User: The target is an anti-sigma factor antagonist from Cryptosporangium, or possibly one domain of it, and the binder is a nanobody.

Target sequence: MNLSVIVSNAGEADNVGVLRLSGELDIATSGTLRQSLDALRDQGRENLVLDLSGVTFCDSTGLGTVATHARWVMQVGGALVVCGLRPDVEAVFAISGLSTVLPTATSLDHAVELAAAGTSPN

Starting nanobody: QVQLVESGGGLVQPGGSLRLSCAASGSDVSKYDHGWYRQAPGKQRELVAHIAIDGGTNYADSVKGRFTISRDNAKNTVYLQMNSLKPEDTAVYYCNEKKPEPWEGGLGFIFRTLSWGQGTQVTVSS

Co-folded model of the target and the binder:
Amino acid sequence: MNLSVIVSNAGEADNVGVLRLSGELDIATSGTLRQSLDALRDQGRENLVLDLSGVTFCDSTGLGTVATHARWVMQVGGALVVCGLRPDVEAVFAISGLSTVLPTATSLDHAVELAAAGTSPN
Amino acid sequence: QVQLVESGGGLVQPGGSLRLSCAASGSDVSKYDHGWYRQAPGKQRELVAHIAIDGGTNYADSVKGRFTISRDNAKNTVYLQMNSLKPEDTAVYYCNEKKPEPWEGGLGFIFRTLSWGQGTQVTVSS
């Protein structure tokens, strides 16, 4: 079981960070995601896209990692937008209730547009 | 049209203090969230402090205990008190005004920035 987390910027002017995940997000791998999210939090990067299009499995520990960071983002008036959910992972997000409180998008481009609303004037 | 004007930056020695002001016009600061951000050369803009409509505050870990955000509704101004300044705090500091908006597709919110200030330089150097 492996998880790859690649961190990039959507565009330098927008100040939106993108985390692209590939693999399985679970108790064995969630530490990799948490480390990347903690580093972005320490850098004050509150507008983020979490691209889960490469995620084939997510358990409750993986969901908890996302939820913990989402709480921080909401407290500071930022955005954590999720995109690319595969149907079985989407079902897990829905059962947990997380999909009702996190902005979600079907595409990366739309997710970036949503996250950028907090970084750019009108 | 909302306008935000930052002031109070300058050169200060390590361990010193500065108070930044963000004066708003065209809006009532009591009705919105505000944030202080900073950007050092070659780095991304980072959140420093946030004050919500209800007065709740949150801080980046790097400034917690040293910086305080506050809002004076009578003066229509948001402040950032910066104590125990370190060279790592050197940056241009910006304030913004934002509001939560419901987004289509769920119960969540997107925070929309209404305006950014022009920035004020803070330099911490011996």

Where is the site?

Model: The nanobody's framework meets the target's Gly44 to Glu46 loop, CDR2 lies near target Gln75 to Gly77, and CDR3 reaches target Met74, Pro103 and Ala117. Numbering is sequential along each chain, not an antibody scheme. All structures and outcomes here are computed predictions, not measurements.

User: The first trial changes Thr113 to Val in CDR3. The threonine hydrogen-bonds to the backbone of target Ala117 and Gly118. What happens?

Model: Predicted binding is about the same, so the parent sequence, the best so far, stays. Valine keeps the backbone bond to target Ala117 and trades the Gly118 bond for packing on Gly118, Thr119 and Pro121, apparently an even exchange.

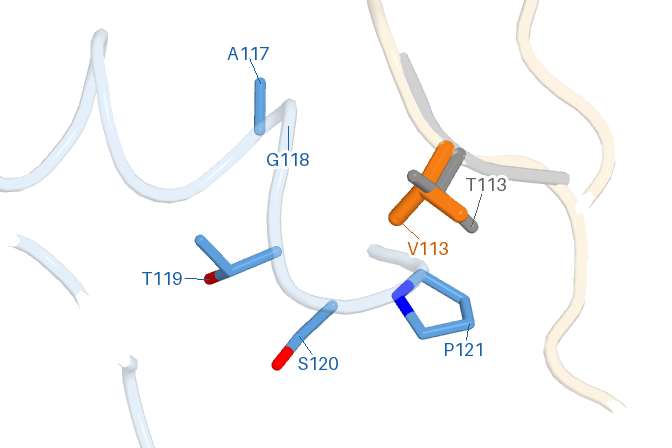
Thr113 to Val near target Ala117 to Pro121, with the old side chain gray, the new one orange and target residues blue. Throughout, dashed lines are the polar contacts of just the one model drawn; a bond that most other predictions lack is treated as absent in the text.

User: What about Phe111 to Ile in CDR3? The ring rests on target Met74 and Gly77, and its backbone bonds to Gly118.

Model: Predicted binding is much weaker, with no reliable pose. Glycine leaves the target's backbone exposed, and a flat ring probably covers it better than branched isoleucine.

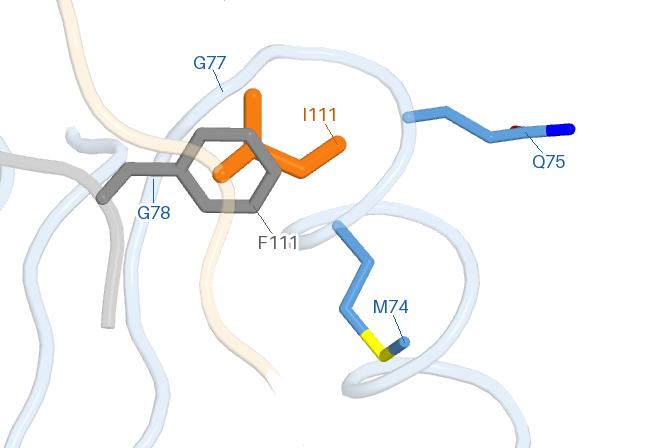
Phe111 to Ile beside target Met74, Gln75, Gly77 and Gly78.

User: Suppose Phe111 to Gly comes with Leu107 to Arg, also in CDR3, where leucine makes a backbone bond to target Thr100.

Model: The model cannot place this variant confidently, and predicted binding is far weaker. Losing the ring is a plausible cause, though arginine may contribute.

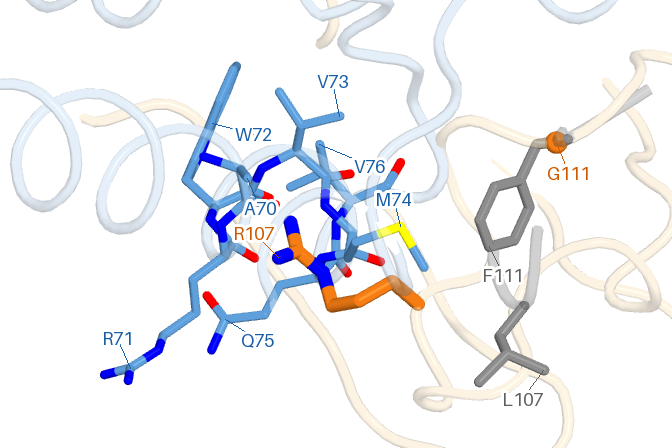
Phe111 to Gly and Leu107 to Arg, laid onto the parent's pose, near target Ala70 to Val76.

User: Next come Ile53 to Val, Ile110 to Leu and Thr113 to Val. Ile53, in CDR2, has no steady contact; Ile110, in CDR3, lies against target Pro103; Thr113 bonds to target Ala117 and Gly118.

Model: Together they give much weaker predicted binding and no dependable pose. Val113 is tolerated alone, so suspicion falls on the other changes or the combination.

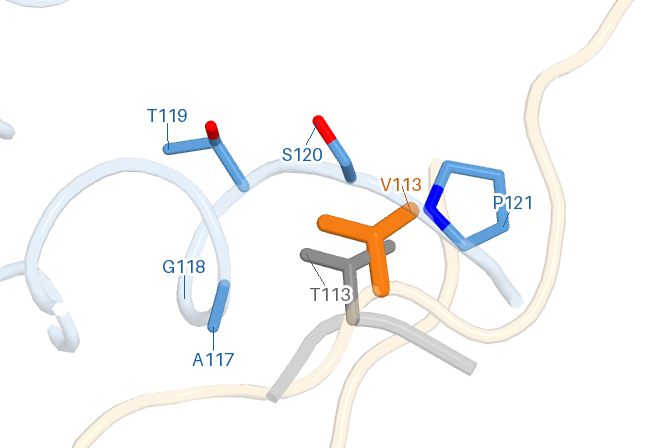
Thr113 to Val beside target Ala117 to Pro121.

User: And Leu107 to Phe with Arg112 to Lys? Leu107 has its bond to target Thr100, while CDR3's Arg112 just brushes target Ala117.

Model: Predicted binding is far weaker, and the pose is uncertain. Lysine preserves the charge, and the old contacts do not explain so large a loss.

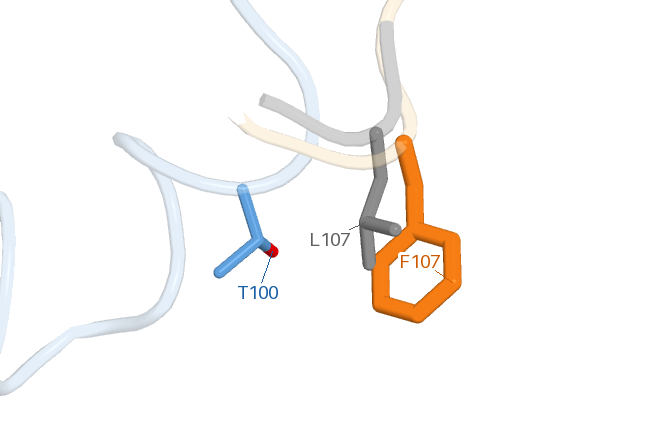
Leu107 to Phe beside target Thr100.

User: How about Leu107 to Ala and Ile110 to Val, shortening the residues that meet target Thr100 and Pro103?

Model: This pair yields much weaker predicted binding, without a trustworthy pose. Smaller side chains may leave the loop poorly supported, but neither change is isolated.

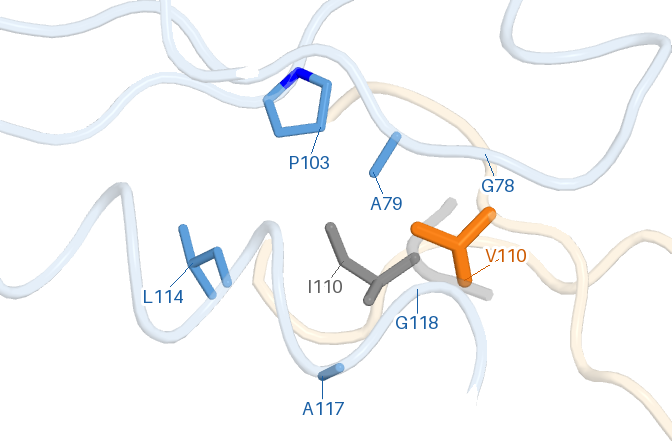
Ile110 to Val among target Gly78, Ala79, Pro103, Leu114, Ala117 and Gly118.

User: Another CDR3 trial combines Pro100 to Lys, Phe109 to Tyr and Thr113 to Val. Pro100 has no steady contact, Phe109 grazes target Pro103, and Thr113 bonds to target Ala117 and Gly118.

Model: Predicted binding is stronger, and this becomes the parent sequence. Tyr109 now packs against target Met74, Lys100 lightly touches it, and Val113 sits as it does alone. Since Val113 alone makes little difference, the gain may come from covering the hydrophobic methionine or freeing the loop of proline's constraint.

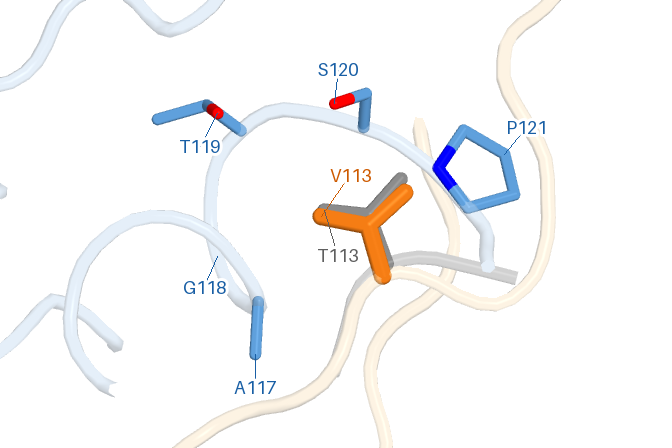
Thr113 to Val alongside target Ala117 to Pro121.

User: What follows from Leu107 to Ser, Arg112 to Leu and Leu114 to Tyr in CDR3? Arg112 now rests on target Ala117, while the leucines only skim target Thr100 and Pro121, respectively.

Model: Much weaker binding is predicted, with no settled pose. Replacing arginine might disturb the loop beside target Ala117, but any of these changes could be responsible.

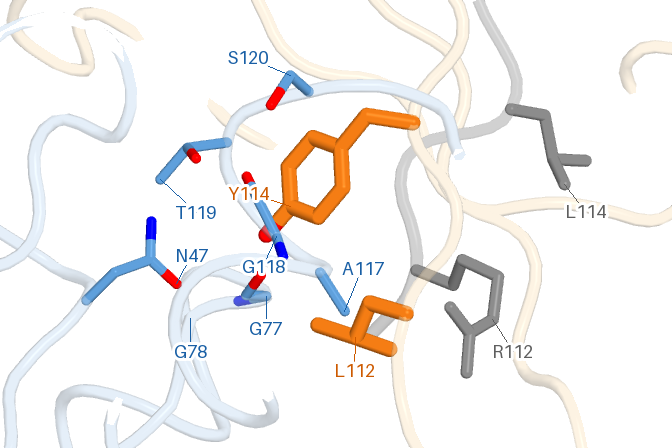
Leu114 to Tyr and Arg112 to Leu, laid onto the parent's pose, near target Asn47, Gly77, Gly78 and Ala117 to Ser120.

User: In CDR1, Lys31 makes no steady contact. What does Lys31 to Arg do?

Model: Predicted binding is essentially unchanged, and the parent sequence stays. Arginine also makes no steady contact and keeps the charge, which probably explains the tie, although Val113 slips off target Pro121.

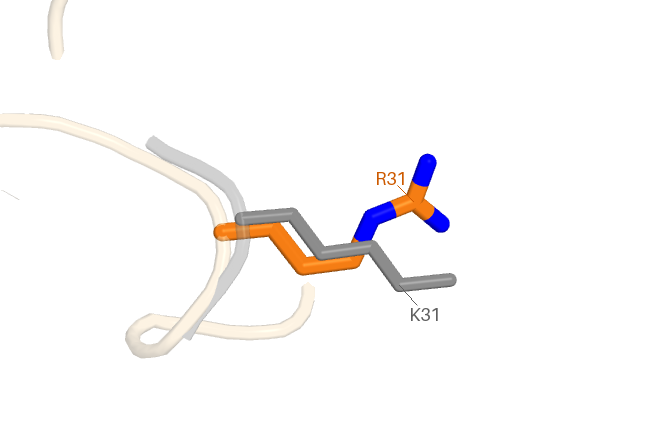
Lys31 to Arg, with no target residue close enough to draw.

User: And Asp33 to His, at another CDR1 position without steady contact?

Model: Here predicted binding is stronger, so His33 joins the parent sequence. The contacts do not explain it: histidine makes no steady contact, Tyr109 loses its packing on target Met74, and Val113 loses target Thr119 and Pro121. Removing a negative charge might act indirectly on the nanobody's loops.

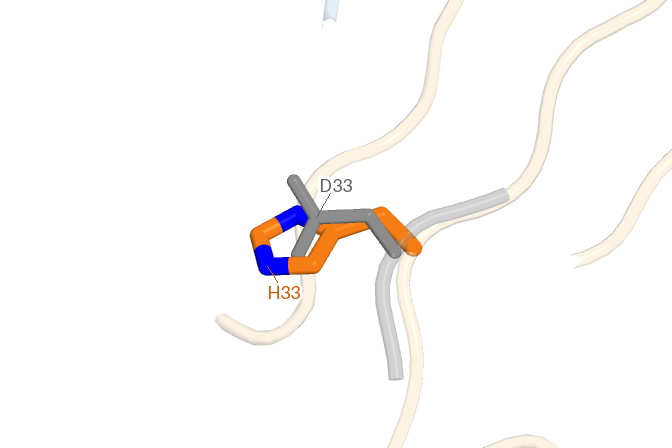
Asp33 to His, with no target residue within drawing range.

User: Now take Trp103 to Tyr, Leu107 to Phe and Arg112 to Ser. CDR3's Trp103 covers target Pro103, Thr104 and Leu114; Leu107 packs on and bonds to target Thr100; Arg112 grazes target Ala117.

Model: The result is weaker predicted binding. Tyr103 keeps target Pro103 and Leu114 but not Thr104, Phe107 packs on target Thr100 without the backbone bond, and Ser112 still grazes target Ala117. Ile110 also leaves target Pro103. These losses may add up, with no single culprit identifiable.

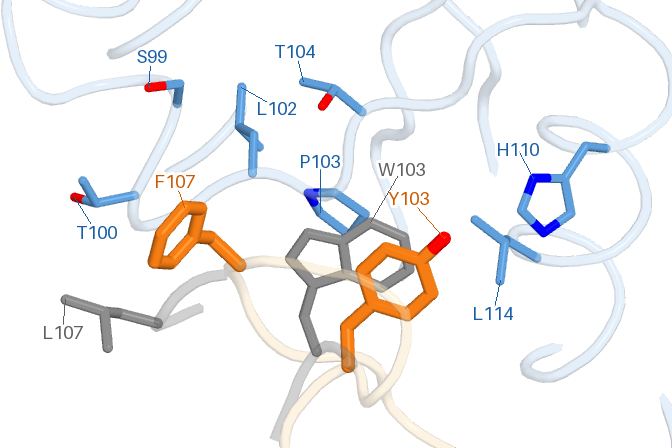
Trp103 to Tyr and Leu107 to Phe near target Ser99, Thr100, Leu102 to Thr104, His110 and Leu114.

User: What about Phe111 to Met, replacing the ring on target Met74 and Gly77?

Model: Predicted binding is weaker. Methionine keeps target Gly77 and gains a backbone bond to Gly118, but loses Met74. As with isoleucine, hydrophobicity alone seems insufficient, suggesting that the ring's shape matters.

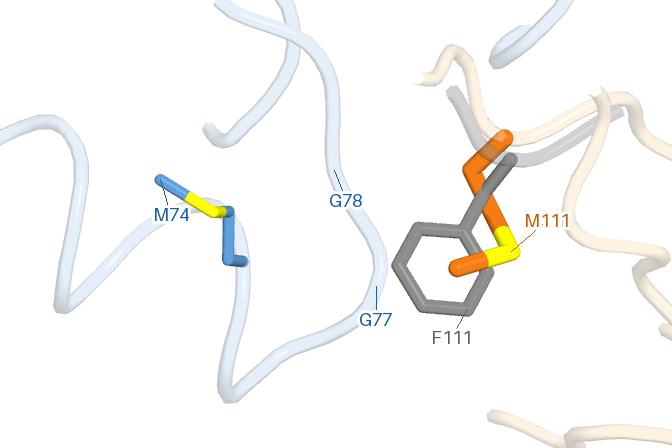
Phe111 to Met beside target Met74, Gly77 and Gly78.

User: Consider Leu107 to Gln with Phe111 to His. Leucine packs on and bonds to target Thr100, and phenylalanine covers target Met74 and Gly77.

Model: The pair gives stronger predicted binding and becomes the parent sequence. His111 keeps the ring's packing and adds a hydrogen bond to the backbone of target Gly78. Gln107 packs on target Thr100 without the bond, while Tyr109 gains a backbone bond to target Val101. A polar ring plausibly suits exposed backbone, though glutamine may share the credit.

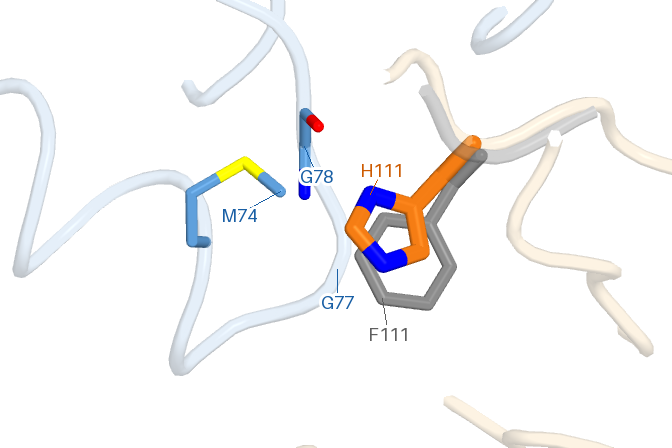
Phe111 to His beside target Met74, Gly77 and Gly78.

User: What of Asn58 to Ser, Gln107 to His and His111 to Glu? CDR2's Asn58 bonds to target Gln75's backbone and packs on Gln75 and Val76. Gln107 touches target Thr100, and His111 meets target Met74, Gly77 and Gly78.

Model: Predicted binding is far weaker, and no convincing pose emerges. Glutamate removes the ring and cannot normally donate a hydrogen bond, while serine may be too short to reach target Gln75. The effects cannot be separated.

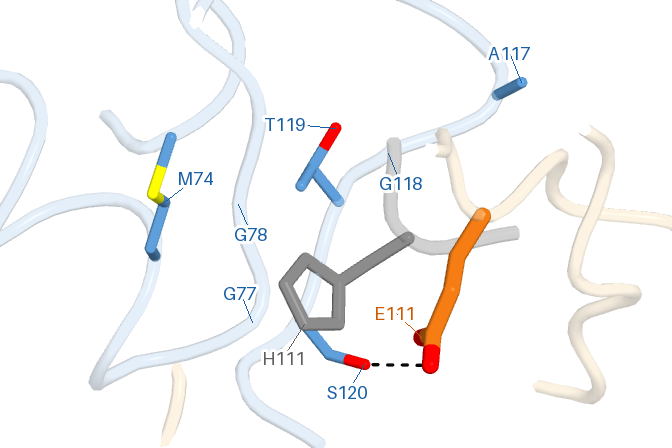
His111 to Glu near target Met74, Gly77, Gly78 and Ala117 to Ser120.

User: And Trp103 to Thr, Gln107 to Lys and Tyr109 to Pro? Trp103 lies on target Pro103, His110 and Leu114, and Gln107 on target Thr100. Tyr109 packs on target Met74 and bonds to Val101.

Model: Stronger binding is predicted, and all three changes carry forward. Thr103 only grazes target Pro103, Lys107 hydrogen-bonds to target Thr104, and Pro109 keeps target Met74. Gly108 gains a backbone bond to target Leu102, and Ile110 packs on target Ala79 and Pro103. The loop seems to reseat, perhaps stiffened by proline, but no change is isolated.

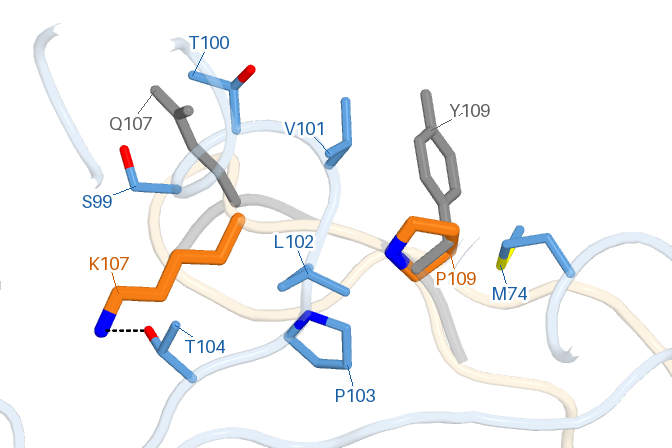
Gln107 to Lys and Tyr109 to Pro near target Met74 and Ser99 to Thr104.

User: Which design is best overall?

Model: That last one, with a confidently modelled interface and much stronger predicted binding than the start. It carries His33, Lys100, Thr103, Lys107, Pro109, His111 and Val113.

Final nanobody: QVQLVESGGGLVQPGGSLRLSCAASGSDVSKYHHGWYRQAPGKQRELVAHIAIDGGTNYADSVKGRFTISRDNAKNTVYLQMNSLKPEDTAVYYCNEKKKEPTEGGKGPIHRVLSWGQGTQVTVSS

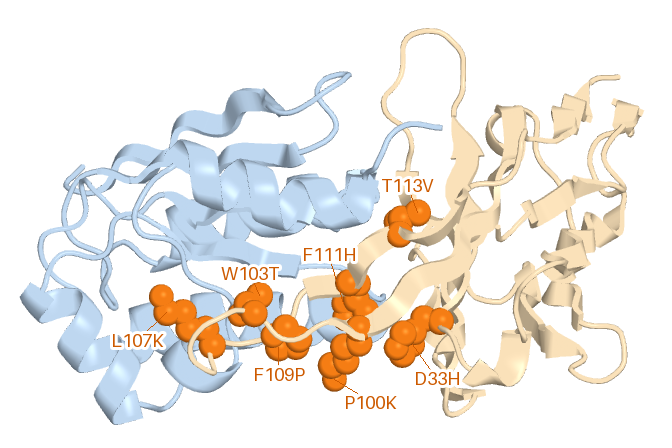
The final complex, with the target pale blue, the nanobody pale orange and side chains that differ from the start as orange spheres.

User: What does this target want from a binder?

Model: The predictions favor a flat ring at nanobody position 111, over target Met74 and Gly77, with histidine also bonding to Gly78. Nearby they favor nonpolar Pro109 on target Met74, Ile110 on target Ala79 and Pro103, and a long hydrogen-bond donor, Lys107, reaching target Thr104, though none is tested in isolation. Position 113 accepts threonine or valine, with its backbone bonded to target Ala117. Away from the contacts, histidine is preferred to aspartate at 33.

Retained nanobody residues carry much of the remaining interface: Tyr37 bonds to target Glu46, Leu47 packs on target Gly44 and Val76, and polar His50, Asn58 and Lys98 bond to the target's backbone from Gln75 to Gly77.

The clearest thing to avoid is losing the ring at 111. Replacing the nanobody's Ile110, Arg112 or Asn58 also accompanies weaker predicted binding, but only alongside other changes, so those warnings are less certain.